User: The target is a thioredoxin family protein from Succinivibrionaceae.

Target sequence: MSLAINSAADFEREVLGATGQVFAFFTAKWCPYCRIQVPRIEELASKLNFTLDMVDVDAAAGVDDRYDVQTIPSLLVFKEGKLCAREMVAYMQPHELEQWVQAQL

Starting binder: QVSLAKKIKRIRKALEQITEQLLRLPDGDDPDEREELLANYRELFRALAEFKKQRRRAKRRRRRRRRR

In silico complex, binder last:
């Protein structure tokens, strides 16, 4: 289950305003490594049934800077609107990505 | 004179090239090379964020001038 975040307002509403846990996946259209990791994280969200929000750093201007996101793709985990965990996931193999995600559930 | 748009495009291309190099590294091999590539990536990404801020600032100033 995934939702596209294309503005700072969407981020406020869907990520910070969400009840429960949200995995915010920071991505961009110009990022080839994101294209490889997107299908992997989407499959994990379906398999493990967690909320995944896809944050486009160009469309949601300023959100990446607000959270000091220095690489993409990066995965930031929010619980009740609070940042609880983060990781750069660009170079992770599928098993590493799954292990990291499971540790946050 | 290189515009902010061109600077942003150049940095995005450089970030793409580093990403392609990271994709070509064998898993678990050459951890020093991977960390060097990631360090360069982080530096360029920070620079990109700064140019994007400058572009937003310049856009606001142009809007204010048009009002006059």
């Amino acid at each position: 289950m995934s939702l596209a975040i294309n503005s700072a307002a969407d981020f406020e509403r869907e990520v910070l305003g969400a009840t429960g846990q949200v995995f915010a996946f920071f991505t961009a259209k110009w990022c080839p490594y994101c294209r490889i990791q997107v299908p992997r994280i989407e499959e994990l969200a379906s398999k493990l049934n967690f909320t995944l929000d896809m944050v486009d750093v160009d469309a949601a201007a300023g959100v990446d800077d607000r959270y000091d996101v220095q690489t993409i793709p990066s995965l930031l985990v929010f619980k009740e609107g609070k940042l609880c965990a983060r990781e750069m996931v660009a170079y992770m193999q599928p098993h590493e990505l799954e292990q990291w995600v499971q540790a946050q559930l | 004179q290189v515009s902010l748009a061109k600077k942003i495009k150049r940095i995005r291309k450089a970030l793409e090239q580093i990403t392609e190099q990271l994709l070509r590294l064998p898993d678990g091999d050459d951890p020093d090379e991977r960390e060097e590539l990631l360090a360069n990536y982080r530096e360029l990404f920070r620079a990109l964020a700064e140019f994007k801020k400058q572009r937003r600032r310049a856009k606001r100033r142009r809007r204010r001038r048009r009002r006059r």

All structures and binding outcomes here are computed predictions, not measurements.

In the first step, what do the binder mutations E16S and L22M do?

Expert: Predicted affinity increases, and both are carried forward. The starting binder has no reliable placement on the target. Now, on the binder's first helix, S16 hydrogen-bonds to the backbone of target W30 and touches target P32, while M22 lies against target Y91. A small polar residue and a flexible hydrophobic one plausibly suit these sites, but neither can be credited alone.

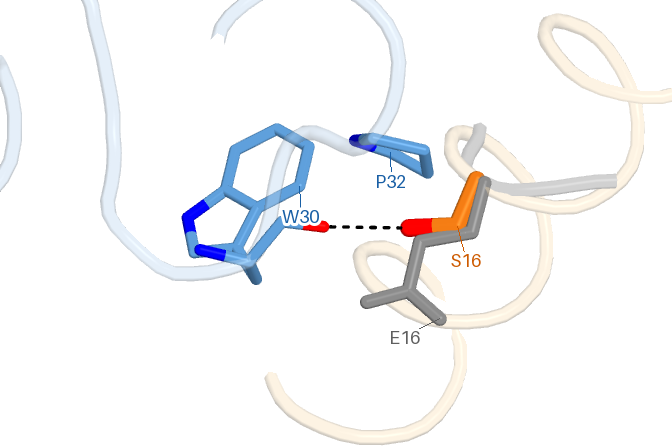
E16S is shown with the old side chain in gray, the new one in orange, and target W30 and P32 in blue. These views use one predicted model apiece and draw its polar contacts as dashes; some don't hold up in repeat predictions, and the text doesn't count them.

User: What about K53E, on the second helix?

Expert: Predicted affinity falls, so K53 stays. The lysine forms a salt bridge with target D65, whereas the variant has no dependable pose. Placing one acid near another probably turns attraction into repulsion.

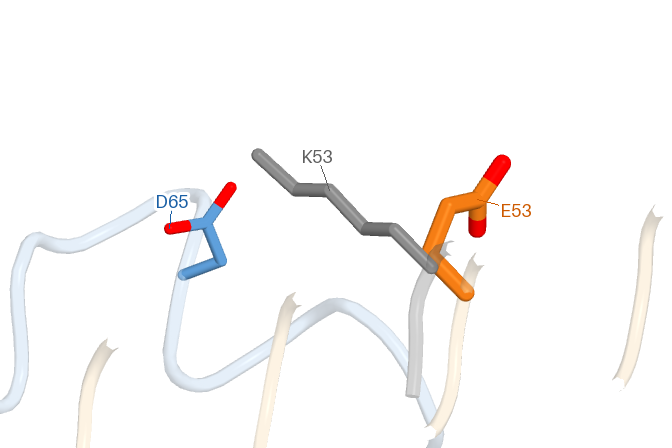
K53E is shown with target D65.

User: And F45I, on the same helix?

Expert: By the model, this variant is less likely to bind. F45 nestles against target V69, Q70 and I72, and with isoleucine the binder's placement becomes uncertain. The shorter, branched side chain may not cover this loop as the ring does.

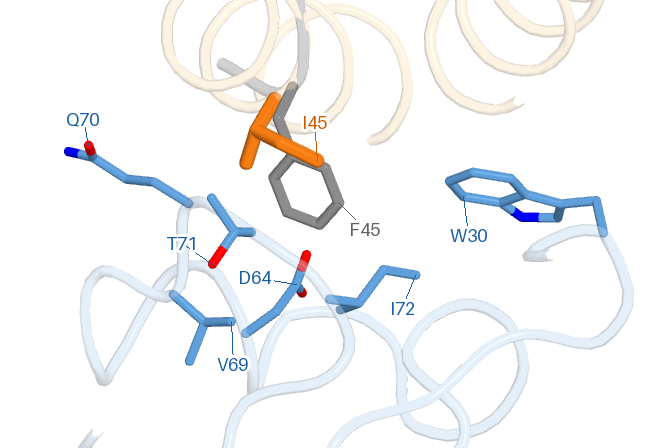
F45I is laid onto the earlier design's pose, near target W30, D64 and V69 through I72.

User: How do R12H and T19I fare together on the first helix?

Expert: Predicted affinity decreases, and neither is kept. R12 rests on target W30 and forms a salt bridge with target D58, while T19 touches target Y33. The variant cannot be placed reliably. Mostly uncharged histidine could forfeit the salt bridge, though either mutation may be responsible.

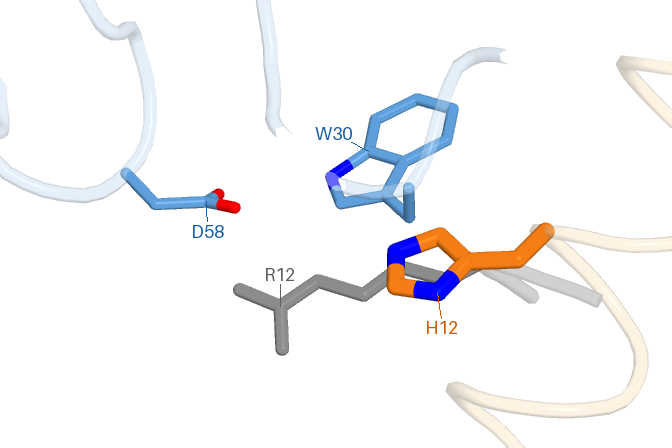
R12H is shown with target W30 and D58.

User: What happens with R42Y, on the second helix?

Expert: Predicted affinity falls sharply. R42 lies along target Q70, and tyrosine leaves no convincing pose. A rigid ring may not fit where a flexible chain does, but that contact hardly explains so large a loss.

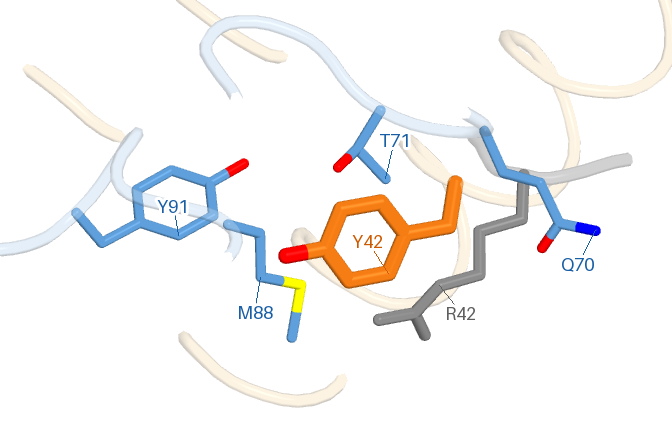
R42Y is shown with target Q70, T71, M88 and Y91.

User: What does R12K do?

Expert: Predicted affinity rises, making this the best design so far. Lysine keeps both the contact with target W30 and the salt bridge to target D58. Elsewhere, binder T19 now reaches target P32, and binder R34 reaches target Y91. Perhaps the slimmer side chain lets the binder settle differently while preserving the charge pair.

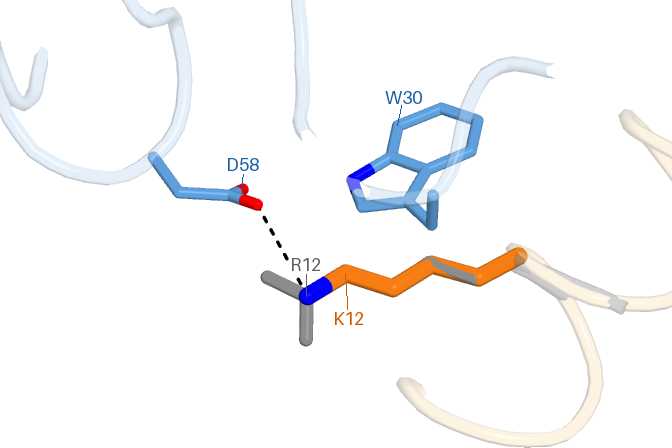
R12K is shown with target W30 and D58.

User: With K12 in place, what about Y41N on the second helix?

Expert: The model makes this variant far less likely to bind. Y41 sits against target T71 and hydrogen-bonds to the backbone of target I72. Asparagine is probably too short to do the same, and no trustworthy pose remains.

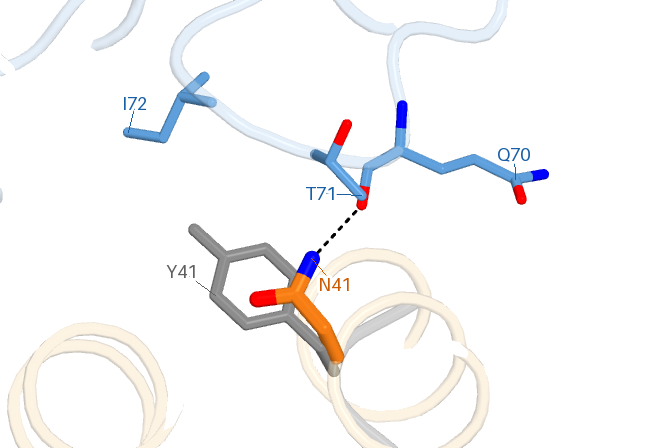
Y41N is shown with target Q70, T71 and I72.

User: And K52H, farther along that helix?

Expert: There is a large decrease in predicted affinity. K52 hydrogen-bonds to the backbone of target V57 and forms a salt bridge with target D58. With histidine the binding mode is unresolved, plausibly because it lacks lysine's reach and steady positive charge.

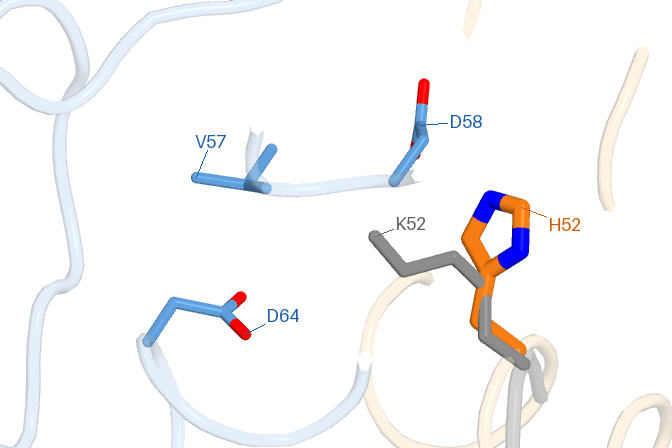
K52H is laid onto the earlier design's pose, near target V57, D58 and D64.

User: The next step combines K12M and L38W. What happens?

Expert: Predicted affinity falls steeply, and both are discarded. Methionine cannot replace K12's salt bridge to target D58. On the second helix, tryptophan may crowd the spot where L38 meets target M88. The variant has no reliable placement, and the two effects cannot be separated.

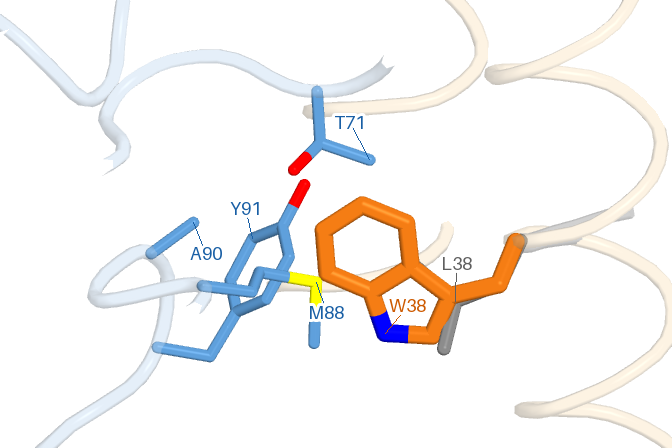
L38W is laid onto the earlier design's pose, near target T71, M88, A90 and Y91.

User: What about T19Q?

Expert: Predicted affinity increases greatly, and Q19 joins the best design so far. Like threonine, it touches target P32 and Y33, but it adds hydrogen bonds to the backbones of target Y33 and I72. Glutamine's longer reach and its amide, which can both donate and accept hydrogen bonds, likely let it bridge these segments. Binder M22 also gains contact with target Y33, and binder L38 with target Y91.

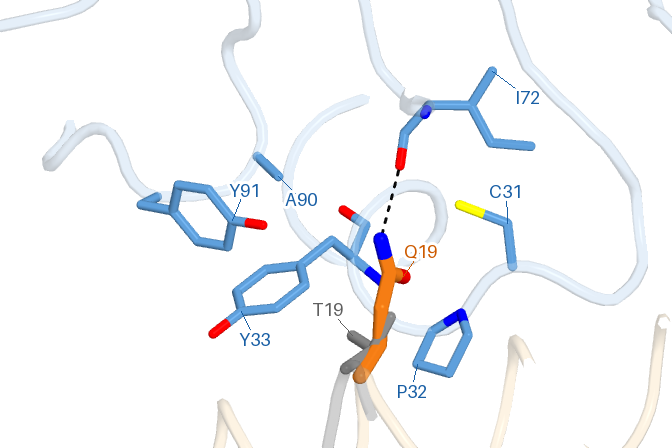
T19Q is shown with target C31, P32, Y33, I72, A90 and Y91.

User: And the neighboring mutation, E20L?

Expert: Predicted affinity holds about steady, so E20 stays. Either side chain leans on target P32, suggesting that this contact gains little from being more hydrophobic.

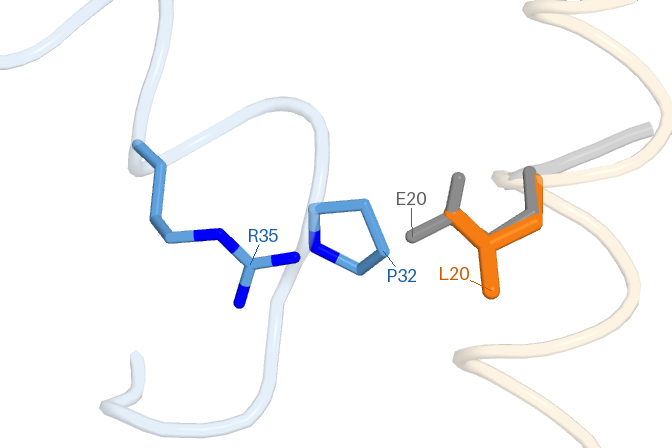
E20L is shown with target P32 and R35.

User: How does A49I fare on the second helix?

Expert: The variant is about as likely to bind, by the model, and is not adopted. Alanine only grazes target D65. Isoleucine contacts target D64 and D65, and binder K52 gains a salt bridge to target D64. The cost of covering acidic groups with a hydrophobic side chain may offset these additions.

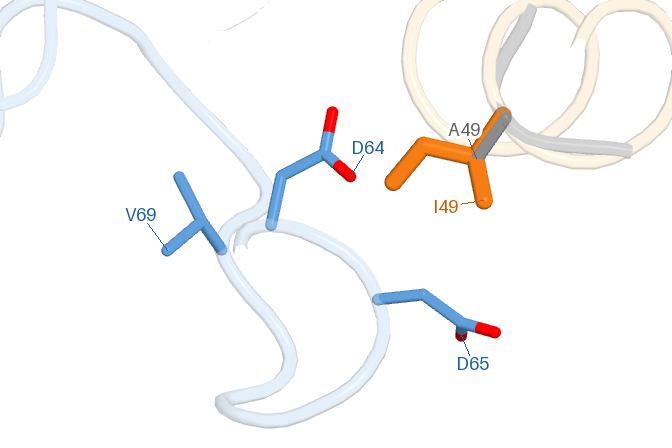
A49I is shown with target D64, D65 and V69.

User: What does L23P do on the first helix?

Expert: Predicted affinity decreases. Leucine touches target Y33 and I36, while proline reaches only Y33. The lost hydrophobic contact and proline's tendency to disrupt helices could both contribute.

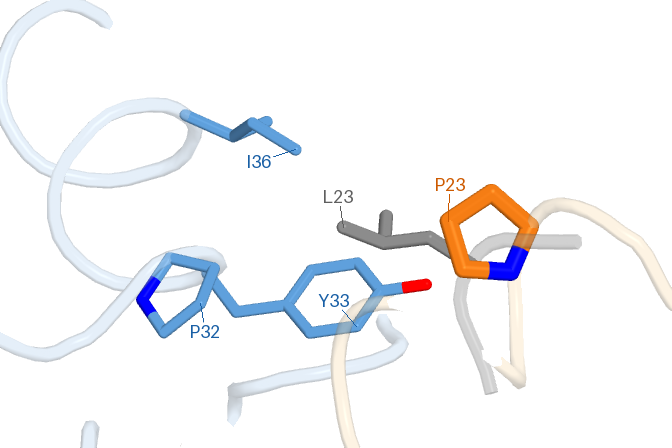
L23P is shown with target P32, Y33 and I36.

User: What about P26E, in the binder's loop?

Expert: Predicted affinity is essentially unchanged, so P26 remains. Neither residue makes lasting contact with the target, which probably explains the lack of effect.

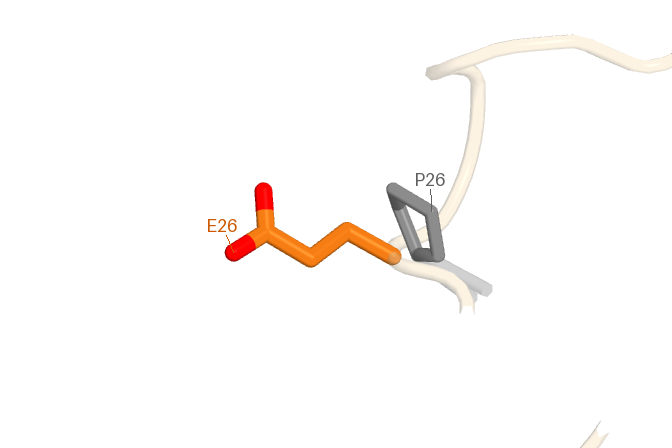
P26E is shown, with no target residue close enough to draw.

User: And P26E together with A49I?

Expert: Again there is little change in predicted affinity, and neither is kept. E26 stays out of the interface, I49 meets target D64 and D65, and binder K52 pairs with target D64. As with A49I alone, the added contacts bring no clear benefit.

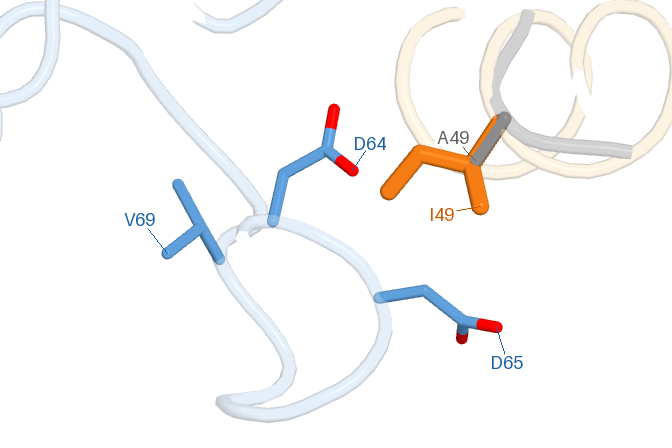
A49I is shown with target D64, D65 and V69.

User: What happens when P26E is paired with L15G?

Expert: This variant is less likely to bind, by the model. On the first helix, L15 rests against target W30. Glycine loses that contact, although binder F45 now touches the tryptophan. Since P26E alone is neutral, L15G is the likely cause, through lost packing or a less stable helix.

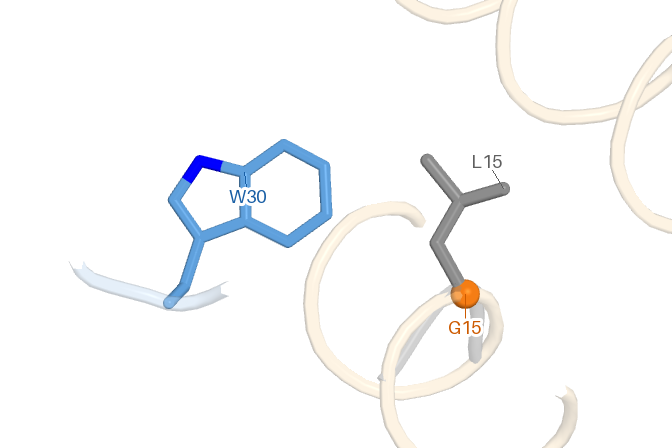
L15G is shown with target W30.

User: Which design is best overall?

Expert: The one carrying R12K, E16S, T19Q and L22M. Its predicted affinity is far above that of the start, and its interface is modelled with confidence.

Final binder: QVSLAKKIKRIKKALSQIQEQMLRLPDGDDPDEREELLANYRELFRALAEFKKQRRRAKRRRRRRRRR

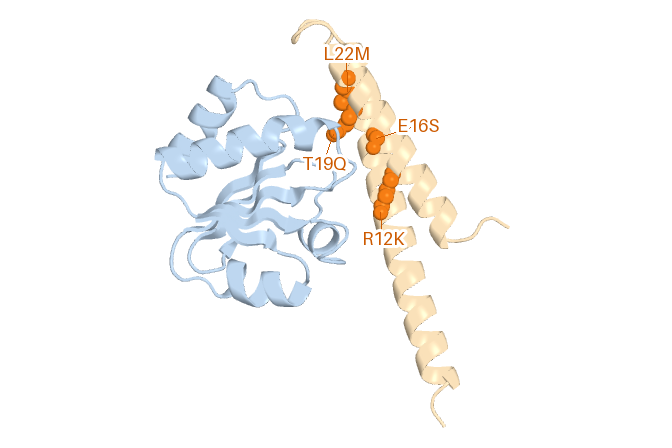
The whole final complex is shown with the target in pale blue, the binder in pale orange, and side chains that differ from the start as orange spheres.

User: What does this target want from a binder?

Expert: The predictions favor two helices that combine hydrophobic packing with hydrogen bonds to the target's backbone. The clearest gain comes from glutamine at binder position 19, bridging target Y33 and I72. Small, polar S16 by target W30 and flexible M22 by target Y33 and Y91 are supported only as a pair.

For packing, the model prefers binder leucines at 15, against target W30, and at 23, against target Y33 and I36. It favors aromatic rings at binder 41 and 45, along the target loop from V69 to I72. Binder L38 covers target M88 and Y91, though it is never changed alone.

Long, positive side chains suit the target's acids: binder K12 and K52 both pair with target D58. Binder R42 lies along target Q70. Binder R46, L48 and R56 meet target Q70, W30 and A61, respectively, but are untested.

The predictions argue against an acid at binder position 53, histidine at 52, tyrosine at 42, smaller replacements for the rings at 41 and 45, and glycine or proline in place of the first helix's contacting leucines. Extra hydrophobicity at 20 or 49, or glutamate at 26, offers no clear predicted gain.